Side-chain swaps in a nanobody against a TetR family regulator

A histidine sits amid a helical patch of the target, with a second histidine one turn away and alanine, leucine and isoleucine nearby. The target is a TetR family transcriptional regulator C-terminal domain-containing protein from the Pseudomonas syringae group, and the binder is a 113-residue nanobody. All structures and binding outcomes here are computed, not measured.

Target: MPAVLEHRDKKIAGRLQGADQVASLQGFQSFLKQVMSFSIEDAAVSQALMIINTESLSVTHPAHRWFSERFAIVHGHLQAHLKLLVEAGEIRADIDARQISLEIAAMMDGMQIQWLRSPGDVQIEEGFARFLERLARDLAAR

Starting nanobody: DVQLQASGGGSVQAGGSLRLSCVASQNISRFLAVGWYRQVPGSQRERVALILYGRPFYAGSVEGRFTISRDNAKNSIYLQMNNLKPEDSAVYYCRALFADDYWGQGTQVTVSS

Co-folded model of the target and the binder:
């Protein structure tokens, strides 16, 4: 299971080639949309990920450490990206990068769970894009 | 806690080359972004080159002349600077960015006409 997740993460990083503007707010939105799009390509893998992620909250679960370290990396990467956007003048300097990173990760996971429970009723890509638009407006530099 | 040591600066004539090195005290493979910034007295630091998600990005003023690279096995970040111009004169700082933000102490680059 962890090897599959590492493979997903590497494929997502590869999709940032050439087309993304990683130092712009719009590029950051595009990056996160691509992460969501890749995450839902295989509903069975997405479901397995959510089940094991939740089960591994137990400290005795064999995947506990792997998921804890993975989320530390995800949060660290999101915080780093947000700080780079502040430096570029794309978002306000008074943001709480750690809190926003937690919110983004929580929204991505929570929306996937909602979608897996009701795939015909949840428009996950459209809904996530709308969340990102609201987030971008809140973060935008004046 | 990561410490970064920058080196390789010096004086060079316009058109010349320099290679900056930055050695980290610990493993840098987890850092989302590593890069080089520069500063002249009285100005803010400006980004020169950045590796982000494994891909290099450059300021427009240096693109085609500078090459950033990263060697995780040596805990090192490099900046190859070719065709140097007087406006490239600055103190150059390396950076490693994750949740925490680490900076080198700087190395002076001076380019004469």
């Amino acid at each position: 299971m962890p090897a599959v997740l590492e493979h997903r993460d590497k494929k997502i990083a590869g999709r940032l080639q050439g087309a993304d503007q990683v130092a712009s707010l719009q590029g950051f939105q595009s990056f996160l949309k691509q992460v969501m799009s890749f995450s839902i390509e295989d509903a069975a893998v997405s479901q397995a990920l959510m089940i094991i992620n939740t089960e591994s909250l137990s400290v005795t679960h064999p995947a506990h450490r792997w998921f804890s370290e993975r989320f530390a990396i995800v949060h660290g990467h999101l915080q780093a990206h947000l700080k780079l956007l502040v430096e570029a003048g794309e978002i306000r300097a008074d943001i709480d990068a750690r809190q926003i990173s937690l919110e983004i990760a929580a929204m991505m996971d929570g929306m996937q769970i909602q979608w897996l429970r009701s795939p015909g009723d949840v428009q996950i890509e459209e809904g996530f894009a709308r969340f990102l638009e609201r987030l971008a407006r809140d973060l935008a530099a004046r | 806690d990561v410490q970064l040591q920058a080196s390789g600066g010096g004086s060079v004539q316009a058109g010349g080359s320099l290679r900056l090195s930055c050695v980290a005290s610990q493993n840098i493979s987890r850092f989302l972004a590593v890069g080089w910034y520069r500063q002249v007295p009285g100005s803010q630091r400006e980004r020169v080159a950045l590796i982000l998600y494994g891909r290099p990005f450059y300021a427009g003023s240096v693109e085609g002349r500078f090459t950033i690279s990263r060697d995780n096995a040596k805990n090192s970040i490099y900046l190859q600077m070719n065709n140097l111009k007087p406006e490239d004169s600055a103190v150059y700082y390396c950076r490693a960015l994750f949740a925490d933000d680490y900076w080198g102490q700087g190395t002076q680059v001076t380019v004469s006409s």

Numbering runs sequentially along each chain, not by an antibody scheme. The nanobody's binding loops, CDR1 to CDR3, initially gather around target H77 and H81, while its R95 forms a salt bridge with target E87. Each variant is built on the incumbent, the best design so far, and every swap is in the binder.

1. Q: In CDR1, L32 rests against target H77, A80 and H81. Is L32→D likely to hurt the interaction? A: No, it is predicted to help, and it enters the incumbent. The pose shifts, bringing D32 to target G76, binder L52 to H81 and binder Y53 to H77, although binder R30 loses its backbone hydrogen bond to H77. The benefit may come from this resettling more than from the charge.

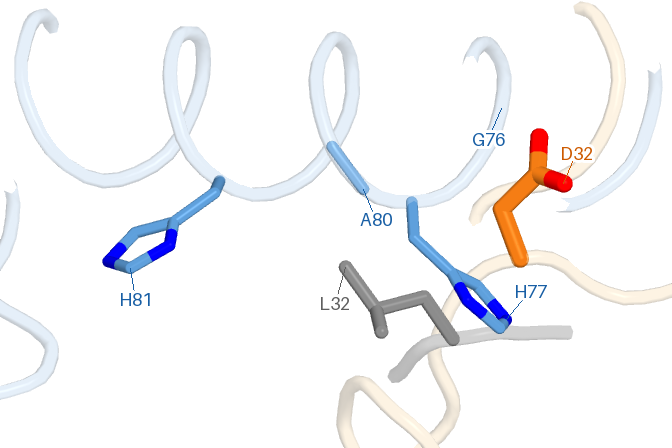
L32→D beside target G76, H77, A80 and H81, with the old side chain gray, the new one orange and target residues blue. The close-ups each come from a single predicted structure, whose polar contacts are dashed; a bond that most other predictions lack is treated as absent in the text.

2. Q: In CDR2, Y53 touches target F31 and H77 and hydrogen-bonds to H81, while R55 bonds to the target's L16 backbone. In CDR3, D101 lies by target K83 and E87. Does combining Y53→L, R55→Y and D101→Y outperform the incumbent? A: No, predicted binding is far worse. The nanobody docks differently, with L53 on target P2, I52 and F67, Y55 on I52 and H61, and Y101 on F38, E41 and D42. Losing the CDR2 hydrogen bonds may undermine the original pose.

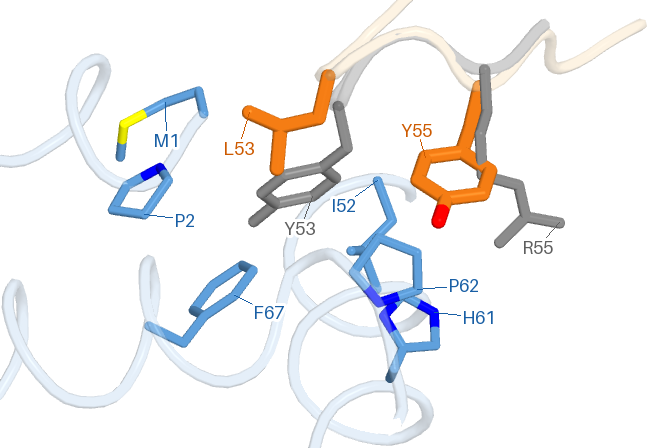
Y53→L and R55→Y near target P2, I52, H61 and F67, with the old binder laid onto the new pose.

3. Q: The binder's own F31, in CDR1, has no steady target contact. How does F31→N change predicted affinity? A: It lowers it. N31 reaches target I73 and the CDR3 backbone bonds to target K83, while binder D32 leaves G76. These contacts do not readily explain the decline.

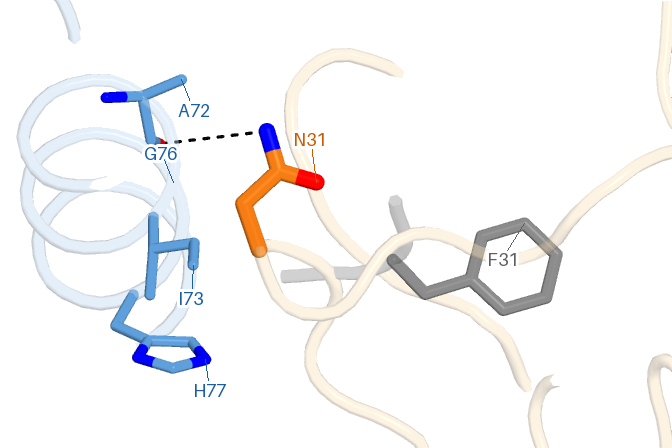
F31→N near target A72, I73, G76 and H77, with the old binder laid onto the new pose.

4. Q: Binder Y53 hydrogen-bonds to target H81, and binder D101 touches K83 near the like-charged E87. Are Y53→F and D101→E likely to hurt? A: Yes, severely, by prediction. No reliable pose emerges. Phenylalanine lacks the bonding hydroxyl, and glutamate may carry its charge closer to E87, so either could be responsible.

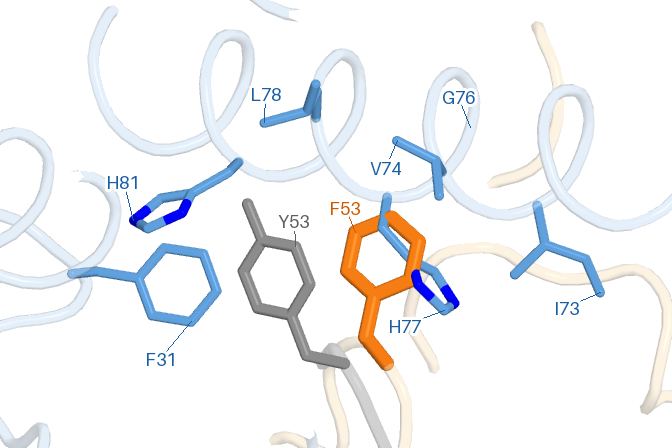
Y53→F near target F31, H77 and H81, with the variant laid onto the earlier pose.

5. Q: Binder D32 touches target G76, and F57 in CDR2 touches target V22. Does D32→A with F57→Y outperform the incumbent? A: No, predicted performance is on par, so the incumbent stays. In a shifted pose, A32 meets target H77 and Y57 keeps V22. Unless the swaps offset each other, the charge at 32 seems dispensable.

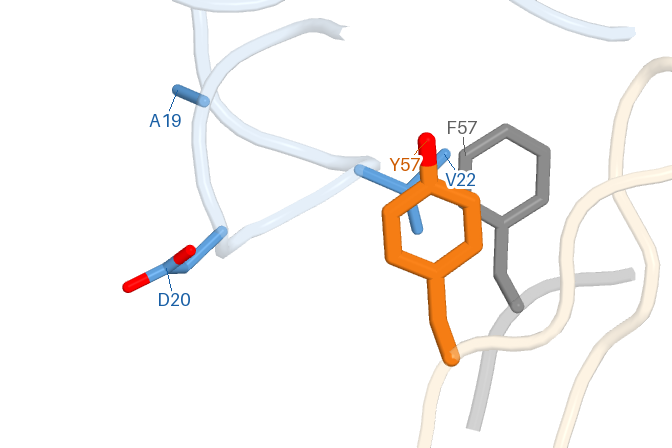
F57→Y beside target A19, D20 and V22.

6. Q: L52 in CDR2 leans on target H81. How does L52→M change modelled affinity? A: It lowers it sharply. M52 spreads across target A80, H81 and L84, and binder Y37 gains a hydrogen bond to E87, while binder D32 loses G76. Branched leucine may fit here better than flexible methionine, despite touching less.

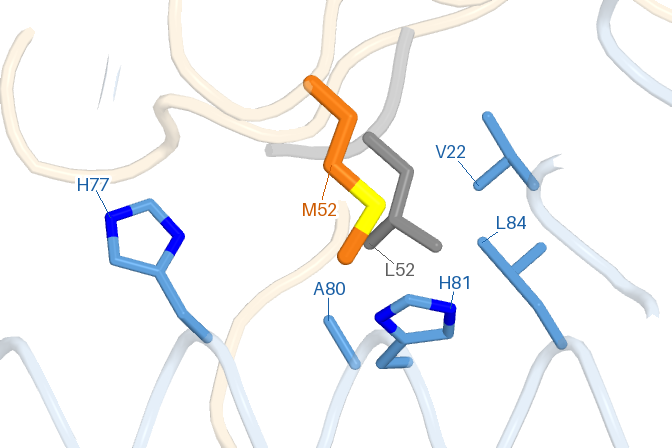
L52→M among target H77, A80, H81 and L84.

7. Q: Binder R55 touches target L16 and bonds to its backbone, while F98 and A99 in CDR3 have no steady partners. Are R55→G, F98→G and A99→G likely to hurt? A: No, they are predicted to help, and all three are carried forward. G55 only grazes target A13, and G98 and G99 make no lasting contact. Less bulk and freer backbones may let the loops settle, but no single swap can take the credit.

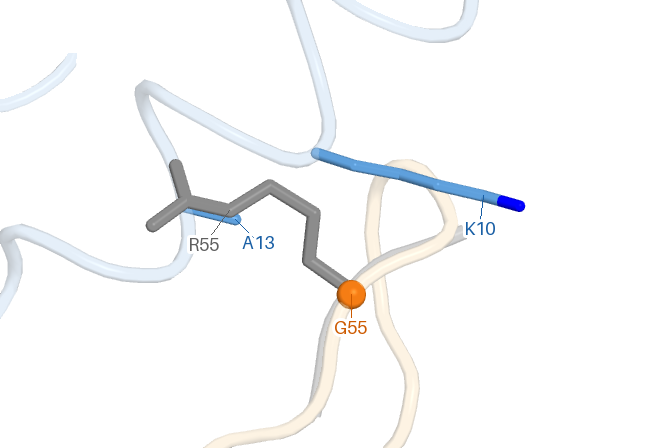
R55→G near target K10 and A13, with the old binder laid onto the new pose.

8. Q: Binder L52 now contacts both target H77 and H81. Does L52→M outperform this new incumbent? A: No, it is predicted to underperform. M52 again covers A80, H81 and L84, giving up H77, to which binder D32 now hydrogen-bonds. A setback in both backgrounds suggests that leucine's shape matters.

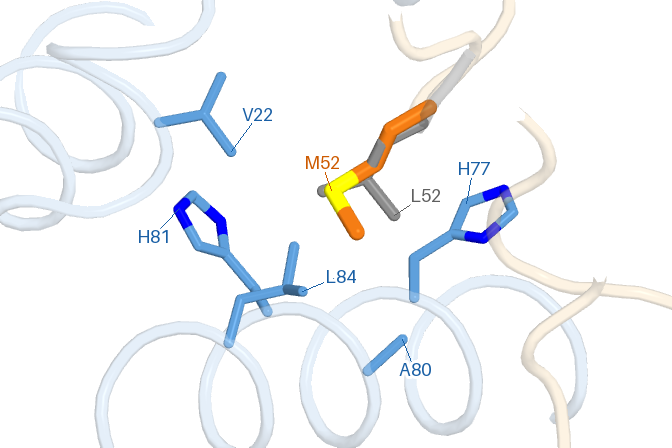
L52→M beside target V22, H77, A80, H81 and L84.

9. Q: Binder F57 covers target A13, L16, A19 and V22, and its neighbor Y58 bonds backbone to backbone with A19. In CDR3, L97 touches target A80 and K83. How do F57→S, Y58→R and L97→M change predicted affinity? A: They lower it greatly. M97 adds target L84, but S57 and R58 disengage, and in the shifted pose binder Y53 loses target F31 and its bond to H81. Serine probably cannot replace the ring on that nonpolar patch, though the other swaps may contribute.

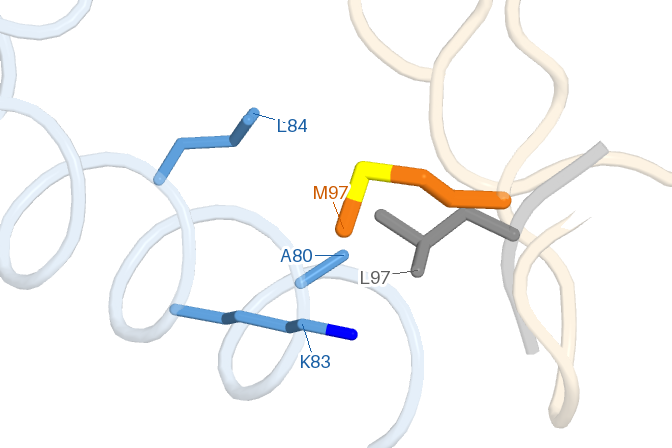
L97→M beside target A80, K83 and L84.

10. Q: Binder L52 lies against target H77 and H81, and binder D101 against K83, near E87. Are L52→D and D101→E likely to hurt? A: Yes, a large loss is predicted. The nanobody finds no dependable pose. Burying a charge where leucine sat is a plausible cause, although the swaps cannot be separated.

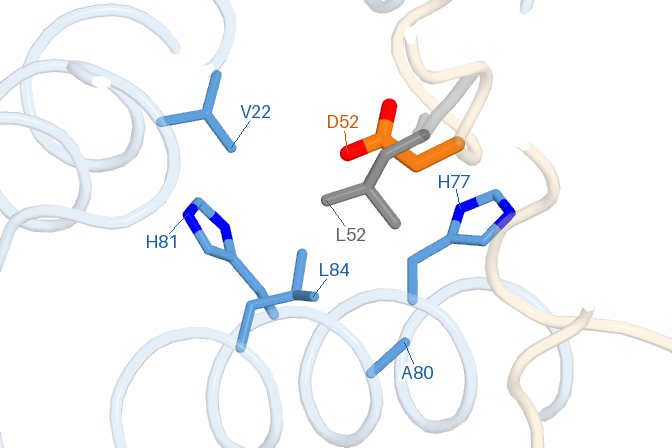
L52→D near target H77, A80, H81 and L84, with the variant laid onto the earlier pose.

11. Q: G54 in CDR2 has no steady partner, F57 covers the target patch around L16 and V22, and L97 meets target A80 and K83. Do G54→R, F57→Y and L97→P together outperform the incumbent? A: No, predicted binding falls far short. Y57 stays on its patch, but R54 approaches the like-charged target K10, and P97 touches only target L84. Repulsion and proline's constrained backbone are the likelier causes, since variant 5 tolerates Y57.

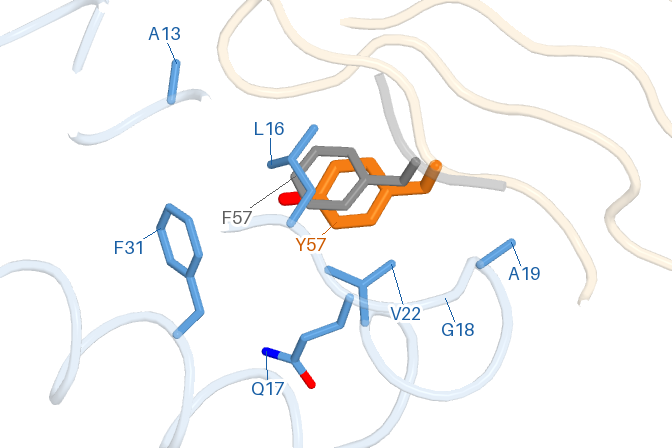
F57→Y among target L16, Q17, G18, A19 and V22.

12. Q: Binder D32 sits against target G76 and H77. How does D32→E change computed affinity? A: It leaves it about the same, and D32 stays. E32 keeps both partners. Elsewhere, framework R47 gains a salt bridge to target E87 while binder L52 loses H77. Position 32 seems to have room for the longer acid.

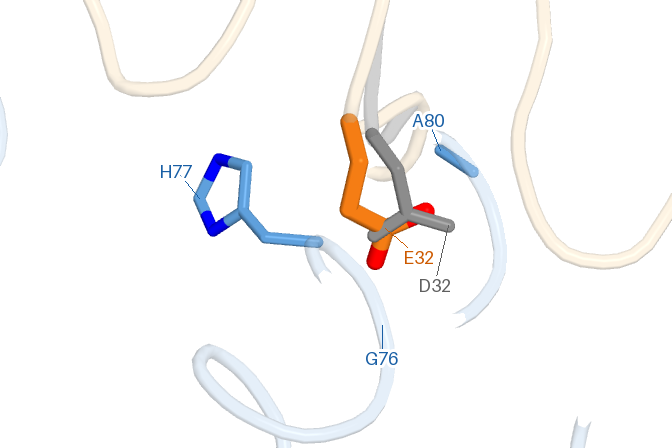
D32→E beside target G76, H77 and A80.

13. Q: Binder Y53 nestles among target F31, H77 and H81, hydrogen-bonding to the last. Is Y53→L alone likely to hurt? A: Yes, predicted binding is far weaker. No trustworthy pose remains. Leucine is hydrophobic but has neither ring nor hydroxyl, which suggests that nonpolar bulk is not enough here.

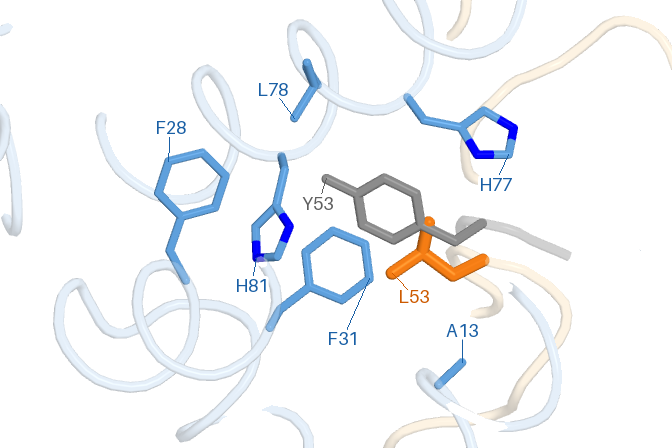
Y53→L among target F28, F31, H77, L78 and H81.

14. Q: In CDR2, L50 brushes target V22 and L84, and Y58 bonds to the target's A19 backbone. Binder D101 adjoins target K83 and E87. Does combining L50→Q, Y58→Q and D101→E outperform the incumbent? A: No, it is predicted to do far worse. With no reliable pose, contacts cannot explain why. D101→E recurs from variants 4 and 10, making it suspect but unproven.

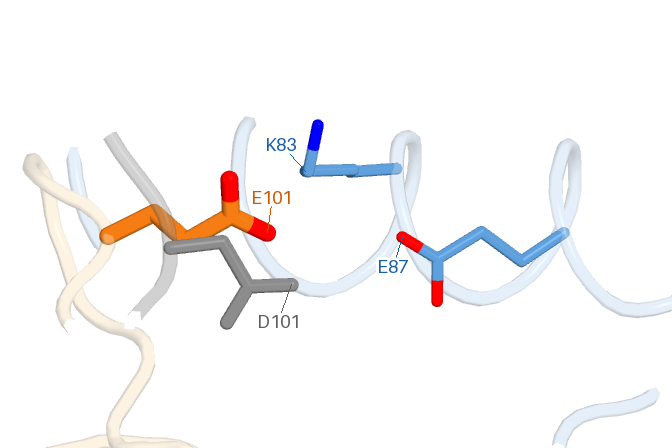
D101→E beside target K83 and E87.

15. Q: Binder Y53 holds its ring against target F31, H77 and H81. How does Y53→K change predicted affinity? A: It lowers it steeply. The model yields no convincing pose. A flexible, charged lysine is probably a poor substitute among these aromatic side chains.

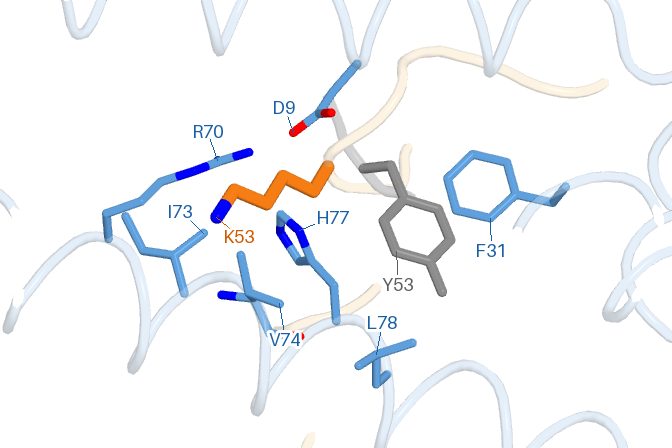
Y53→K near target F31, I73, V74 and H77, with the variant laid onto the earlier pose.

16. Q: Binder F31 has no steady contact, and binder D32 touches target G76 and H77. Are F31→N and D32→L likely to hurt? A: No, they are predicted to help, and both are kept. N31 lies on target A72 and I73 and bonds to the I73 backbone, while L32 only skims H77. Binder R30 gains a salt bridge to target E69, contact with I73 and its former backbone bond to H77. Given variants 1 and 3, the gain seems to depend on the pairing, the intervening glycines, or both.

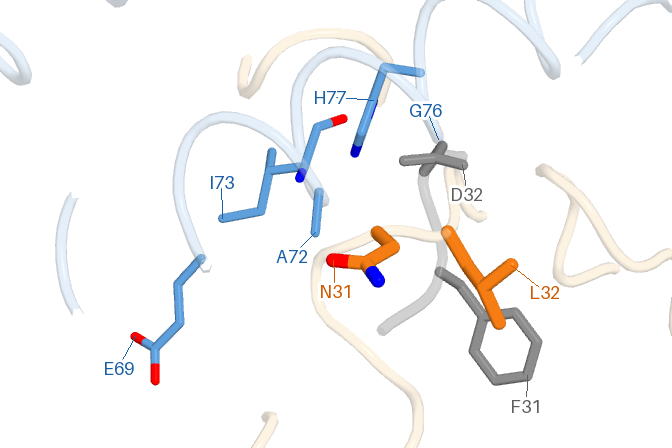
F31→N and D32→L near target E69, A72, I73 and H77, with the old binder laid onto the new pose.

Variant 16 is the best overall, with a confidently modelled interface and far better predicted binding than the start. It carries F31→N, R55→G, F98→G and A99→G, with position 32 back to leucine.

Final nanobody: DVQLQASGGGSVQAGGSLRLSCVASQNISRNLAVGWYRQVPGSQRERVALILYGGPFYAGSVEGRFTISRDNAKNSIYLQMNNLKPEDSAVYYCRALGGDDYWGQGTQVTVSS

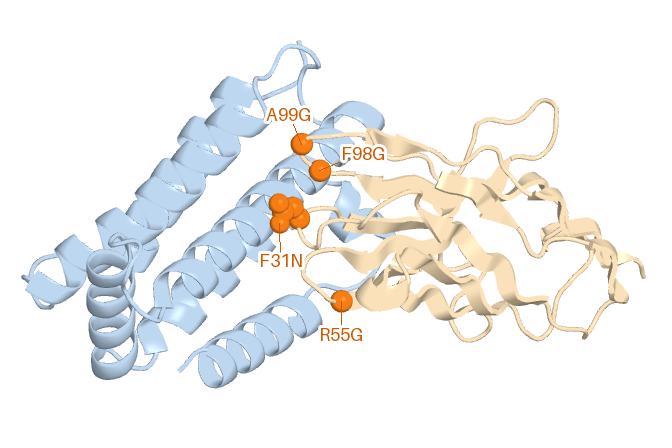
The final complex, with the target pale blue, the binder pale orange and side chains that differ from the start as orange spheres.

What does this target want from a binder? The predictions most clearly favor tyrosine at binder position 53, against target F31, H77 and H81, and leucine at 52, beside the same histidines. Less directly, they favor an aromatic ring at 57 over target L16 and V22, and leucine at 97 along target A80, K83 and L84.

Around that core, the favored design is polar. Binder R30 and R95, neither of them varied, pair with target E69 and E87, and binder N31 bonds to the target backbone, though its value depends on context. Glycines at 55, 98 and 99 are favored as a group, with the last two bonding through their backbones to target K83. Position 32 accepts several side chains.

The predictions argue against methionine at 52 and against leucine or lysine at 53. Combined swaps also cast doubt on phenylalanine at 53, aspartate at 52, arginine at 54, serine at 57, proline at 97 and glutamate at 101. Extra contacts alone are a poor guide to predicted affinity.